Student: The target is PurS, a subunit of cyanobacterial phosphoribosylformylglycinamidine synthase.

Target sequence: MPLFNARVQVSLRPSVLDPAGEATRAAAARLGVEGVKRLRIGKAIELDLEAPDRATAQARLKLLSDRLLANPVIEDWSLDLAEAG

Starting nanobody, numbered sequentially: QVQLQESGGGLVAAGGSLRLSCAASGNSFSRLIMGWYRQAPGKERELVASITSEGETNYADSVKGRFTISRDNAKNTVYLAMASLKPEDTAVYYCAASNRWRLNRSGDIEILPDYWGQGTQVTVSS

The two are predicted to dock like this:
């Protein structure tokens, strides 16, 4: 059965406050790193999935991203997918 | 590695037809998503057509109904049949192959080409 490599990027929607991002931005200024105007923190999730074909793998990873990996109220996601060689 | 070589370009009168071929070398052709891109002078390279390993096709709106992408896995070859050619179709046409694609939450799919051919010139005269 084919193996697929997936990377899911999850980020807060632009309208959602990111207190961790702001705290990190402020900490950067204290380190003397100038010019950071905006800082947002997200998740990168990597996984491998066995599936019979590309369309099935994509459907399963979309379901996983929509229902588990991202909070649909406050986050967006994108998925990079490749069939492992 | 995959190596791609295009052929079949040339000069053709408006309303005419051409068939481009792209021969792939290396293993794994049957698992790759294949595509044709084009780049006109002064413009960015754009997707013309793509075909998945399962045979599912996608076309740019500007070529729907006139161009047909197909693949022959036994010959490791992808084709672009171009009909009803217009001067606006004048461009260098590139074969591309991809092991990767991107999906966003809204369902848009973007092919992420890993390999490119050298290109073949298509010139459509009025």
């Amino acid at each position: 059965m084919p193996l697929f490599n997936a990377r899911v990027q999850v980020s807060l929607r632009p309208s959602v406050l990111d207190p961790a991002g702001e705290a990190t931005r402020a900490a950067a200024a204290r380190l003397g790193v100038e010019g950071v105007k905006r800082l947002r923190i997200g998740k990168a999730i990597e996984l491998d999935l066995e599936a019979p074909d590309r369309a099935t793998a994509q459907a399963r990873l979309k379901l996983l991203s929509d229902r588990l990996l991202a909070n649909p109220v406050i986050e967006d996601w994108s998925l990079d997918l490749a069939e492992a060689g | 590695q995959v190596q791609l070589q295009e052929s079949g370009g040339g000069l053709v009168a408006a309303g005419g037809s051409l068939r481009l071929s792209c021969a792939a070398s290396g293993n794994s052709f049957s698992r790759l998503i294949m595509g044709w891109y084009r780049q006109a002078p002064g413009k960015e390279r754009e997707l013309v057509a793509s075909i998945t390993s399962e045979g599912e096709t996608n076309y740019a709106d500007s070529v729907k109904g006139r161009f047909t992408i197909s693949r022959d896995n036994a010959k490791n070859t992808v084709y672009l049949a171009m009909a009803s050619l217009k001067p606006e179709d004048t461009a260098v046409y590139y074969c591309a192959a991809s092991n990767r694609w991107r999906l966003n939450r809204s369902g848009d799919i973007e092919i992420l080409p890993d390999y490119w051919g050298q290109g073949t010139q298509v010139t459509v005269s009025s």

All effects described here are judged at the interfaces of computed structures, not measured.

Is the effect of the binder mutations W101T and N104A on predicted affinity positive, negative, or null?

Tutor: In CDR3, Trp101 packs against target Phe4, Arg54, Leu81 and Ala82, and hydrogen-bonds to Gln58 and Leu81's backbone. Asn104 grazes target Trp77 and Ser78. The predicted effect is null, so the parent sequence stays. Thr101 keeps both bonds and adds one to target Arg54, perhaps offsetting the lost packing.

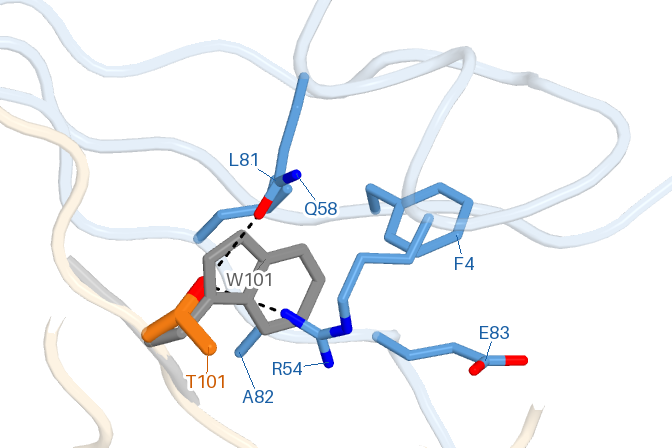
W101T near target Phe4, Arg54, Gln58 and Leu81, with the old side chain gray, the new orange and target residues blue. Here and below, any dashes link polar atoms that lie close in one sampled model; a bond that most other predictions lack is treated as absent in the text.

Student: How does E54L, in CDR2, alter recognition?

Tutor: Binder Glu54, near target Asp53, forms a salt bridge with target Arg54 and hydrogen-bonds to its backbone. Predicted recognition worsens sharply, with no reliable binding mode. Leucine cannot hydrogen-bond through its side chain, which probably matters here.

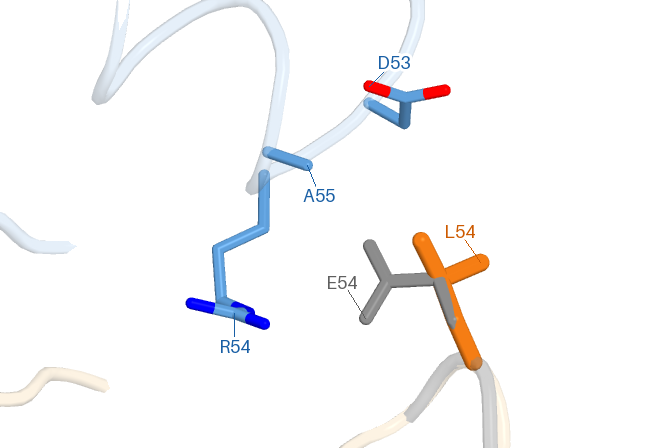
E54L overlaid on the parent's pose, near target Asp53, Arg54 and Ala55.

Student: Is the W101G, L103I variant predicted to bind more weakly or more strongly than the parent sequence?

Tutor: Besides Trp101, this replaces Leu103, which contacts target Gln58, Lys62, Trp77 and Leu79 and pairs backbones with Leu79. Predicted binding is much weaker, and no convincing complex forms. Flexible glycine or branched isoleucine could each disturb CDR3's pairing with the target strand.

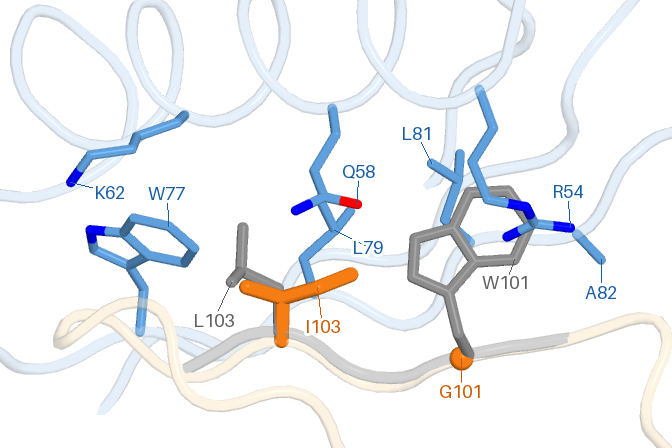
W101G and L103I near target Gln58, Trp77, Leu79 and Leu81.

Student: Should T52R with R100L be considered a downgrade?

Tutor: Binder Thr52 rests against target Arg54, and Arg100 against target Ala82. Yes, a large predicted downgrade, with no dependable placement. A new arginine might repel target Arg54, but either mutation could be responsible.

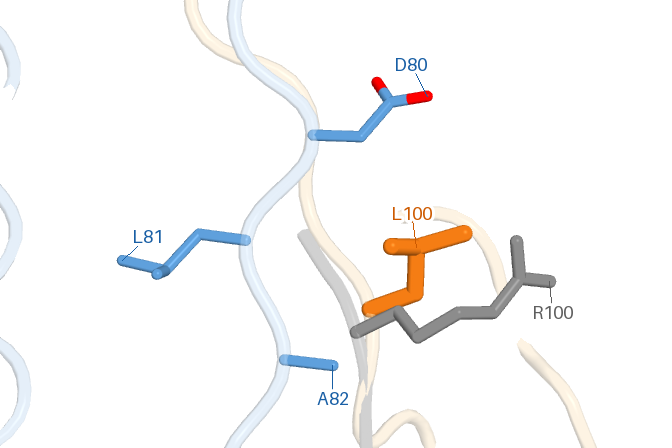
R100L near target Asp80, Leu81 and Ala82.

Student: Could you help me understand N99K with W101G?

Tutor: Asn99 hydrogen-bonds to target Glu83's backbone, and Trp101 bonds to target Gln58 and Leu81. Predicted recognition suffers badly, leaving no credible docking. Both designs containing Gly101 lose their pose, which casts suspicion on glycine without isolating it.

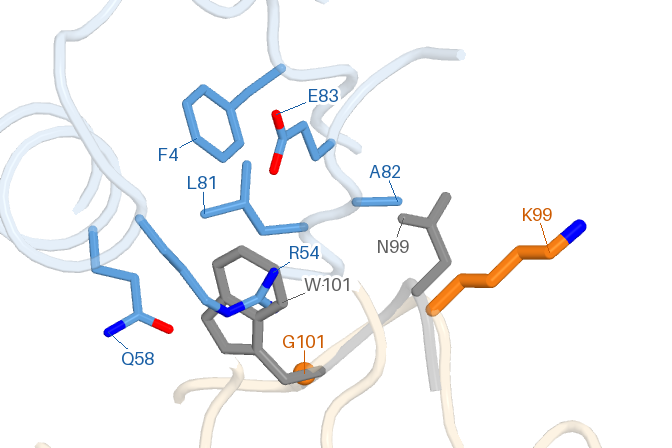
W101G and N99K near target Arg54, Gln58, Leu81 and Glu83.

Student: What does R105S do to predicted affinity?

Tutor: Arg105 bonds to the backbones of target Pro72, Glu75 and Trp77 and forms a salt bridge with Asp76, but sits near positively charged target Arg13. The predicted effect is positive, making this the parent sequence. Ser105 hydrogen-bonds to target Asp76 and Trp77's backbone, plausibly securing the strand without the repulsion.

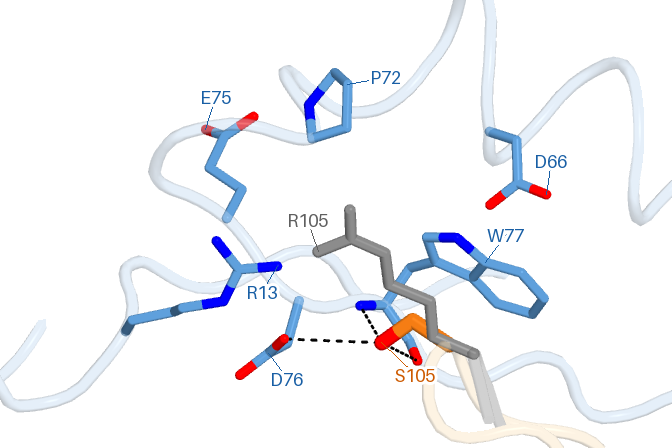
R105S near target Arg13, Asp76 and Trp77.

Student: How do W101N and N104Y alter recognition?

Tutor: Trp101 still packs against target Phe4, Arg54 and Leu81, while Asn104 only brushes Trp77 and Ser78. Predicted recognition improves, and both carry forward. Asn101 hydrogen-bonds to target Arg54, Gln58 and Leu81, and Tyr104 packs against Ser78. Together these seem to outweigh the loss of CDR2's salt bridges to target Arg54.

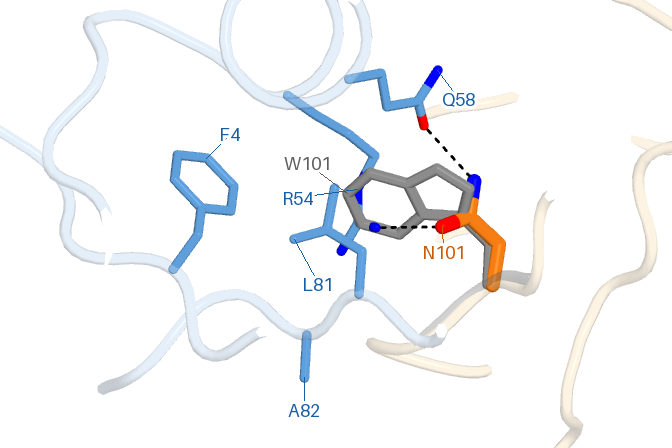
W101N near target Phe4, Arg54, Gln58 and Leu81.

Student: With E54D and D114E, would predicted binding be weaker or stronger?

Tutor: Binder Glu54 touches target Asp53 and Arg54, bonding to the latter's backbone; Asp114 has no lasting contact. Predicted binding is stronger, so both are kept. Asp54 bonds to target Ala55's backbone, while Glu114 stays uninvolved. The shorter acid may suit the start of this helix, though the mutations are not separated.

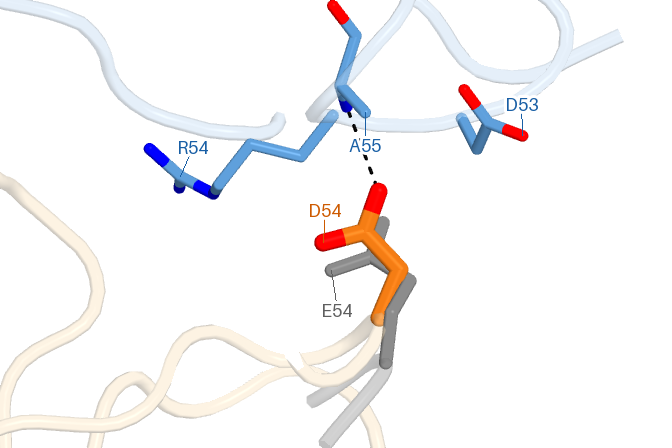
E54D near target Asp53, Arg54 and Ala55.

Student: Is R100A with Y104L a downgrade?

Tutor: Arg100 leans on target Ala82, and Tyr104 on target Ser78. Yes, a predicted downgrade. Both replacements keep those contacts, but the binder's Asn99 and Asn101 lose hydrogen bonds to target Glu83 and Gln58. The larger side chains may help position the loop.

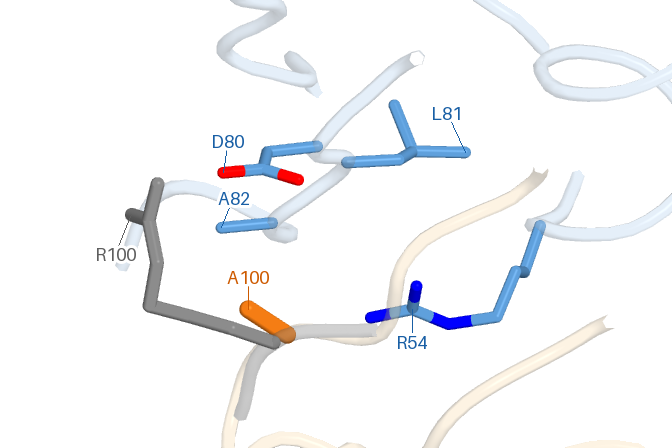
R100A near target Asp80, Leu81 and Ala82.

Student: I wonder how R31N with Y104D affects recognition.

Tutor: Arg31, in CDR1, touches target Glu83, and Tyr104 covers target Ser78. Predicted recognition suffers. Those contacts persist, but binder Arg102 lets go of target Ser78 and Asp80. Removing a positive charge and adding a negative one probably suits this acidic strand poorly.

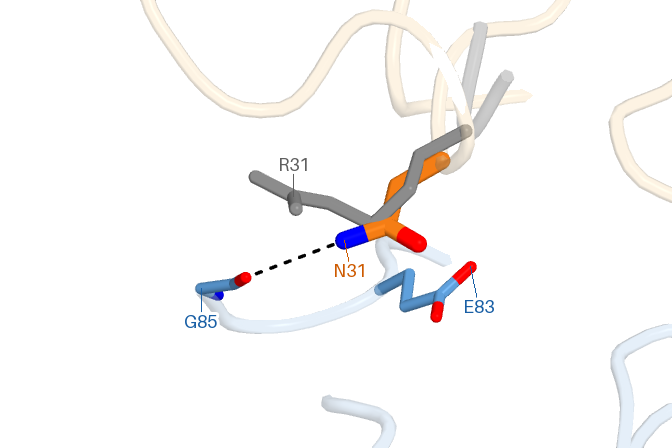
R31N near target Glu83 and Gly85.

Student: Is the effect of N101L positive, negative, or null?

Tutor: Asn101 hydrogen-bonds to target Arg54 and Gln58 and pairs backbones with Leu81. The predicted effect is negative. Leu101 retains the pairing but merely packs against target Gln58. This single mutation suggests that the side-chain hydrogen bonds matter.

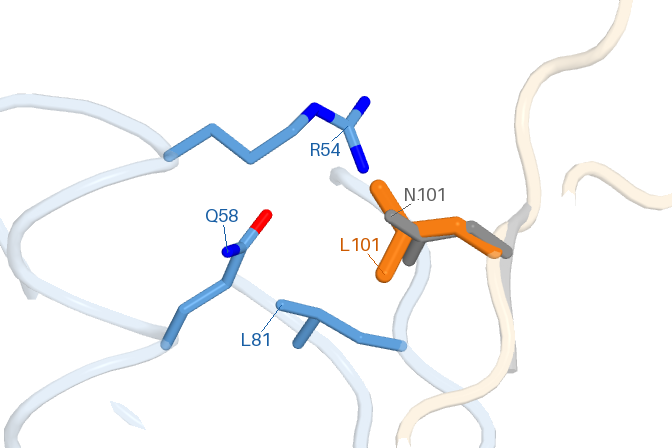
N101L near target Arg54, Gln58 and Leu81.

Student: How does I111M alter recognition?

Tutor: Ile111, in CDR3, has no consistent target contact. Predicted recognition improves, and this becomes the parent sequence. Met111 makes no steady contact either, and binder Leu103 loses its packing against target Leu79, so the contacts do not explain the gain.

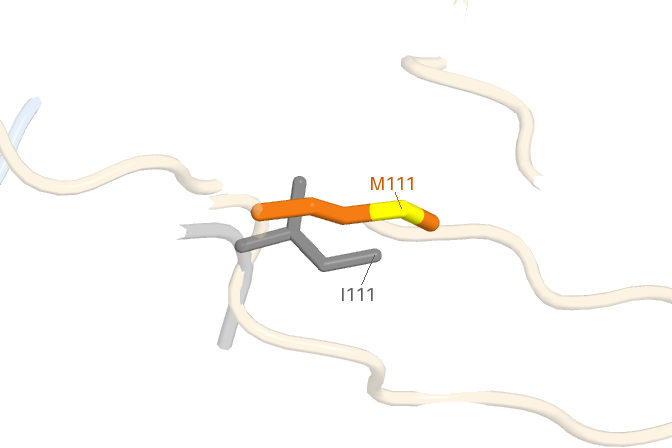
I111M, with no target residue close enough to draw.

Student: Is the design with D54E and N101P expected to bind more weakly or more strongly?

Tutor: Binder Asp54 bonds to target Ala55's backbone, and Asn101 to target Arg54, Gln58 and Leu81. Modelled binding is far weaker. Glu54 only packs against target Arg54, and Pro101 loses all its predecessor's hydrogen bonds. Proline lacks a backbone NH, so it probably breaks the strand pairing, though the reversion at 54 may contribute.

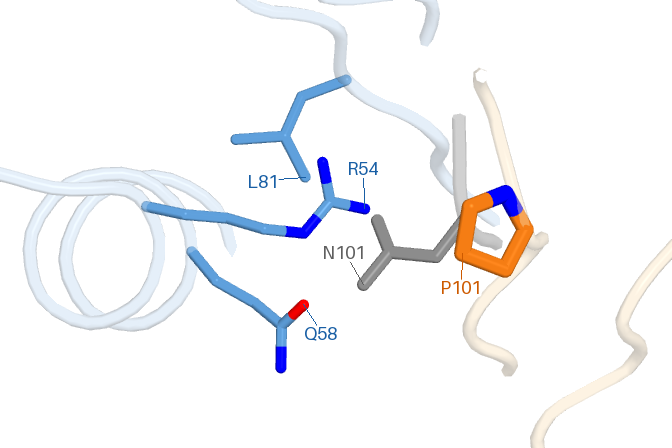
N101P near target Arg54, Gln58 and Leu81.

Student: Should N99F with R100Y count as a downgrade?

Tutor: Asn99 bonds to target Arg54 and Glu83. Arg100 touches target Ala82 and forms a salt bridge with Asp80, but lies near target Arg7. No, a predicted upgrade, and both carry forward. Phe99's backbone keeps the bond to target Arg54, Tyr100 packs against Asp80 and Ala82, and binder Arg31 now bonds to Glu83's backbone. Aromatic packing without charge repulsion may explain it.

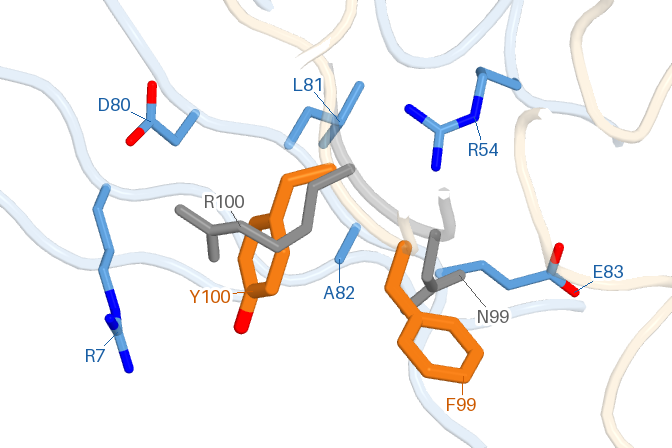
R100Y and N99F near target Arg7, Arg54, Asp80, Ala82 and Glu83.

Student: Could you explain how R102N with L112K affects recognition?

Tutor: Arg102 touches target Ser78 and forms a salt bridge with Asp80, against which binder Leu112 also packs. Predicted recognition suffers greatly. Asn102 makes only glancing contacts. Lys112 takes over the salt bridge but approaches target Arg7, so it is probably a poor substitute.

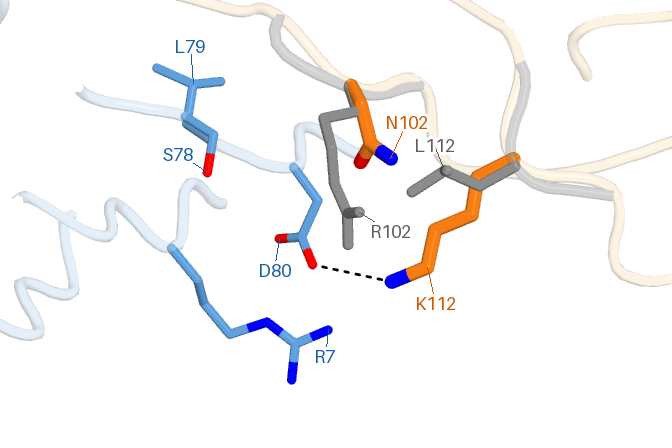
R102N and L112K near target Arg7, Ser78 and Asp80.

Student: What is the effect of E56L with S105V on predicted affinity?

Tutor: Binder Glu56 now has no stable contact, while Ser105 hydrogen-bonds to target Asp76 and Trp77. The predicted effect is strongly negative, with no trustworthy pose. Losing serine's hydroxyl is the likelier cause, although E56L cannot be excluded.

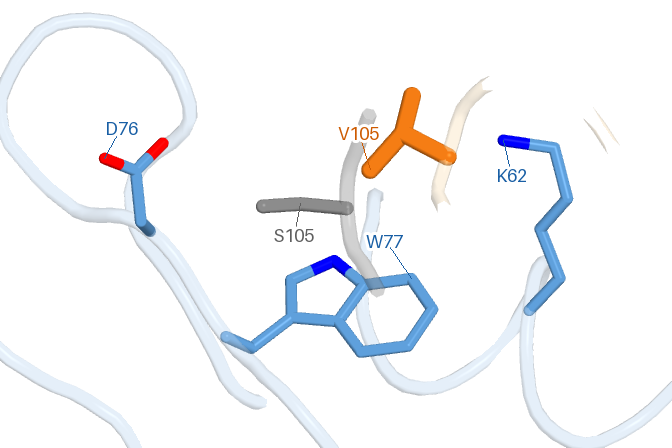
S105V overlaid on the parent's pose, near target Lys62, Asp76 and Trp77.

Student: Which design is best overall?

Tutor: The one carrying E54D, N99F, R100Y, W101N, N104Y, R105S, I111M and D114E, predicted to bind far better than the start.

Final sequence: QVQLQESGGGLVAAGGSLRLSCAASGNSFSRLIMGWYRQAPGKERELVASITSDGETNYADSVKGRFTISRDNAKNTVYLAMASLKPEDTAVYYCAASFYNRLYSSGDIEMLPEYWGQGTQVTVSS

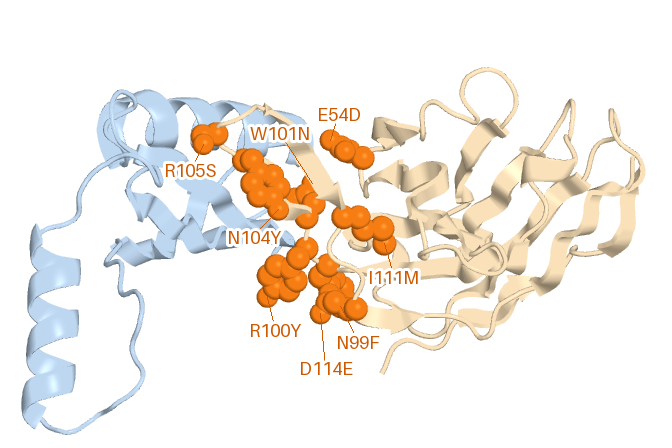
The final complex, target pale blue and binder pale orange, with mutated side chains as orange spheres.

Student: What does this target want from a binder?

Tutor: The predictions favor a CDR3 whose backbone at 101, 103 and 105 pairs with target Leu81, Leu79 and Trp77. They favor a hydrogen-bonding side chain at 101 for target Arg54 and Gln58, a small polar one at 105 for Asp76, and binder Asp54 at the start of the target helix.

With less certainty, since these positions changed in pairs, they favor aromatics at 99, 100 and 104, leucine at 103, and arginines at 31 and 102 facing target Glu83 and Asp80.

They disfavor leucine at 54 or 101, probably glycine or proline at 101, and probably positive charges beside target Arg7 or Arg13.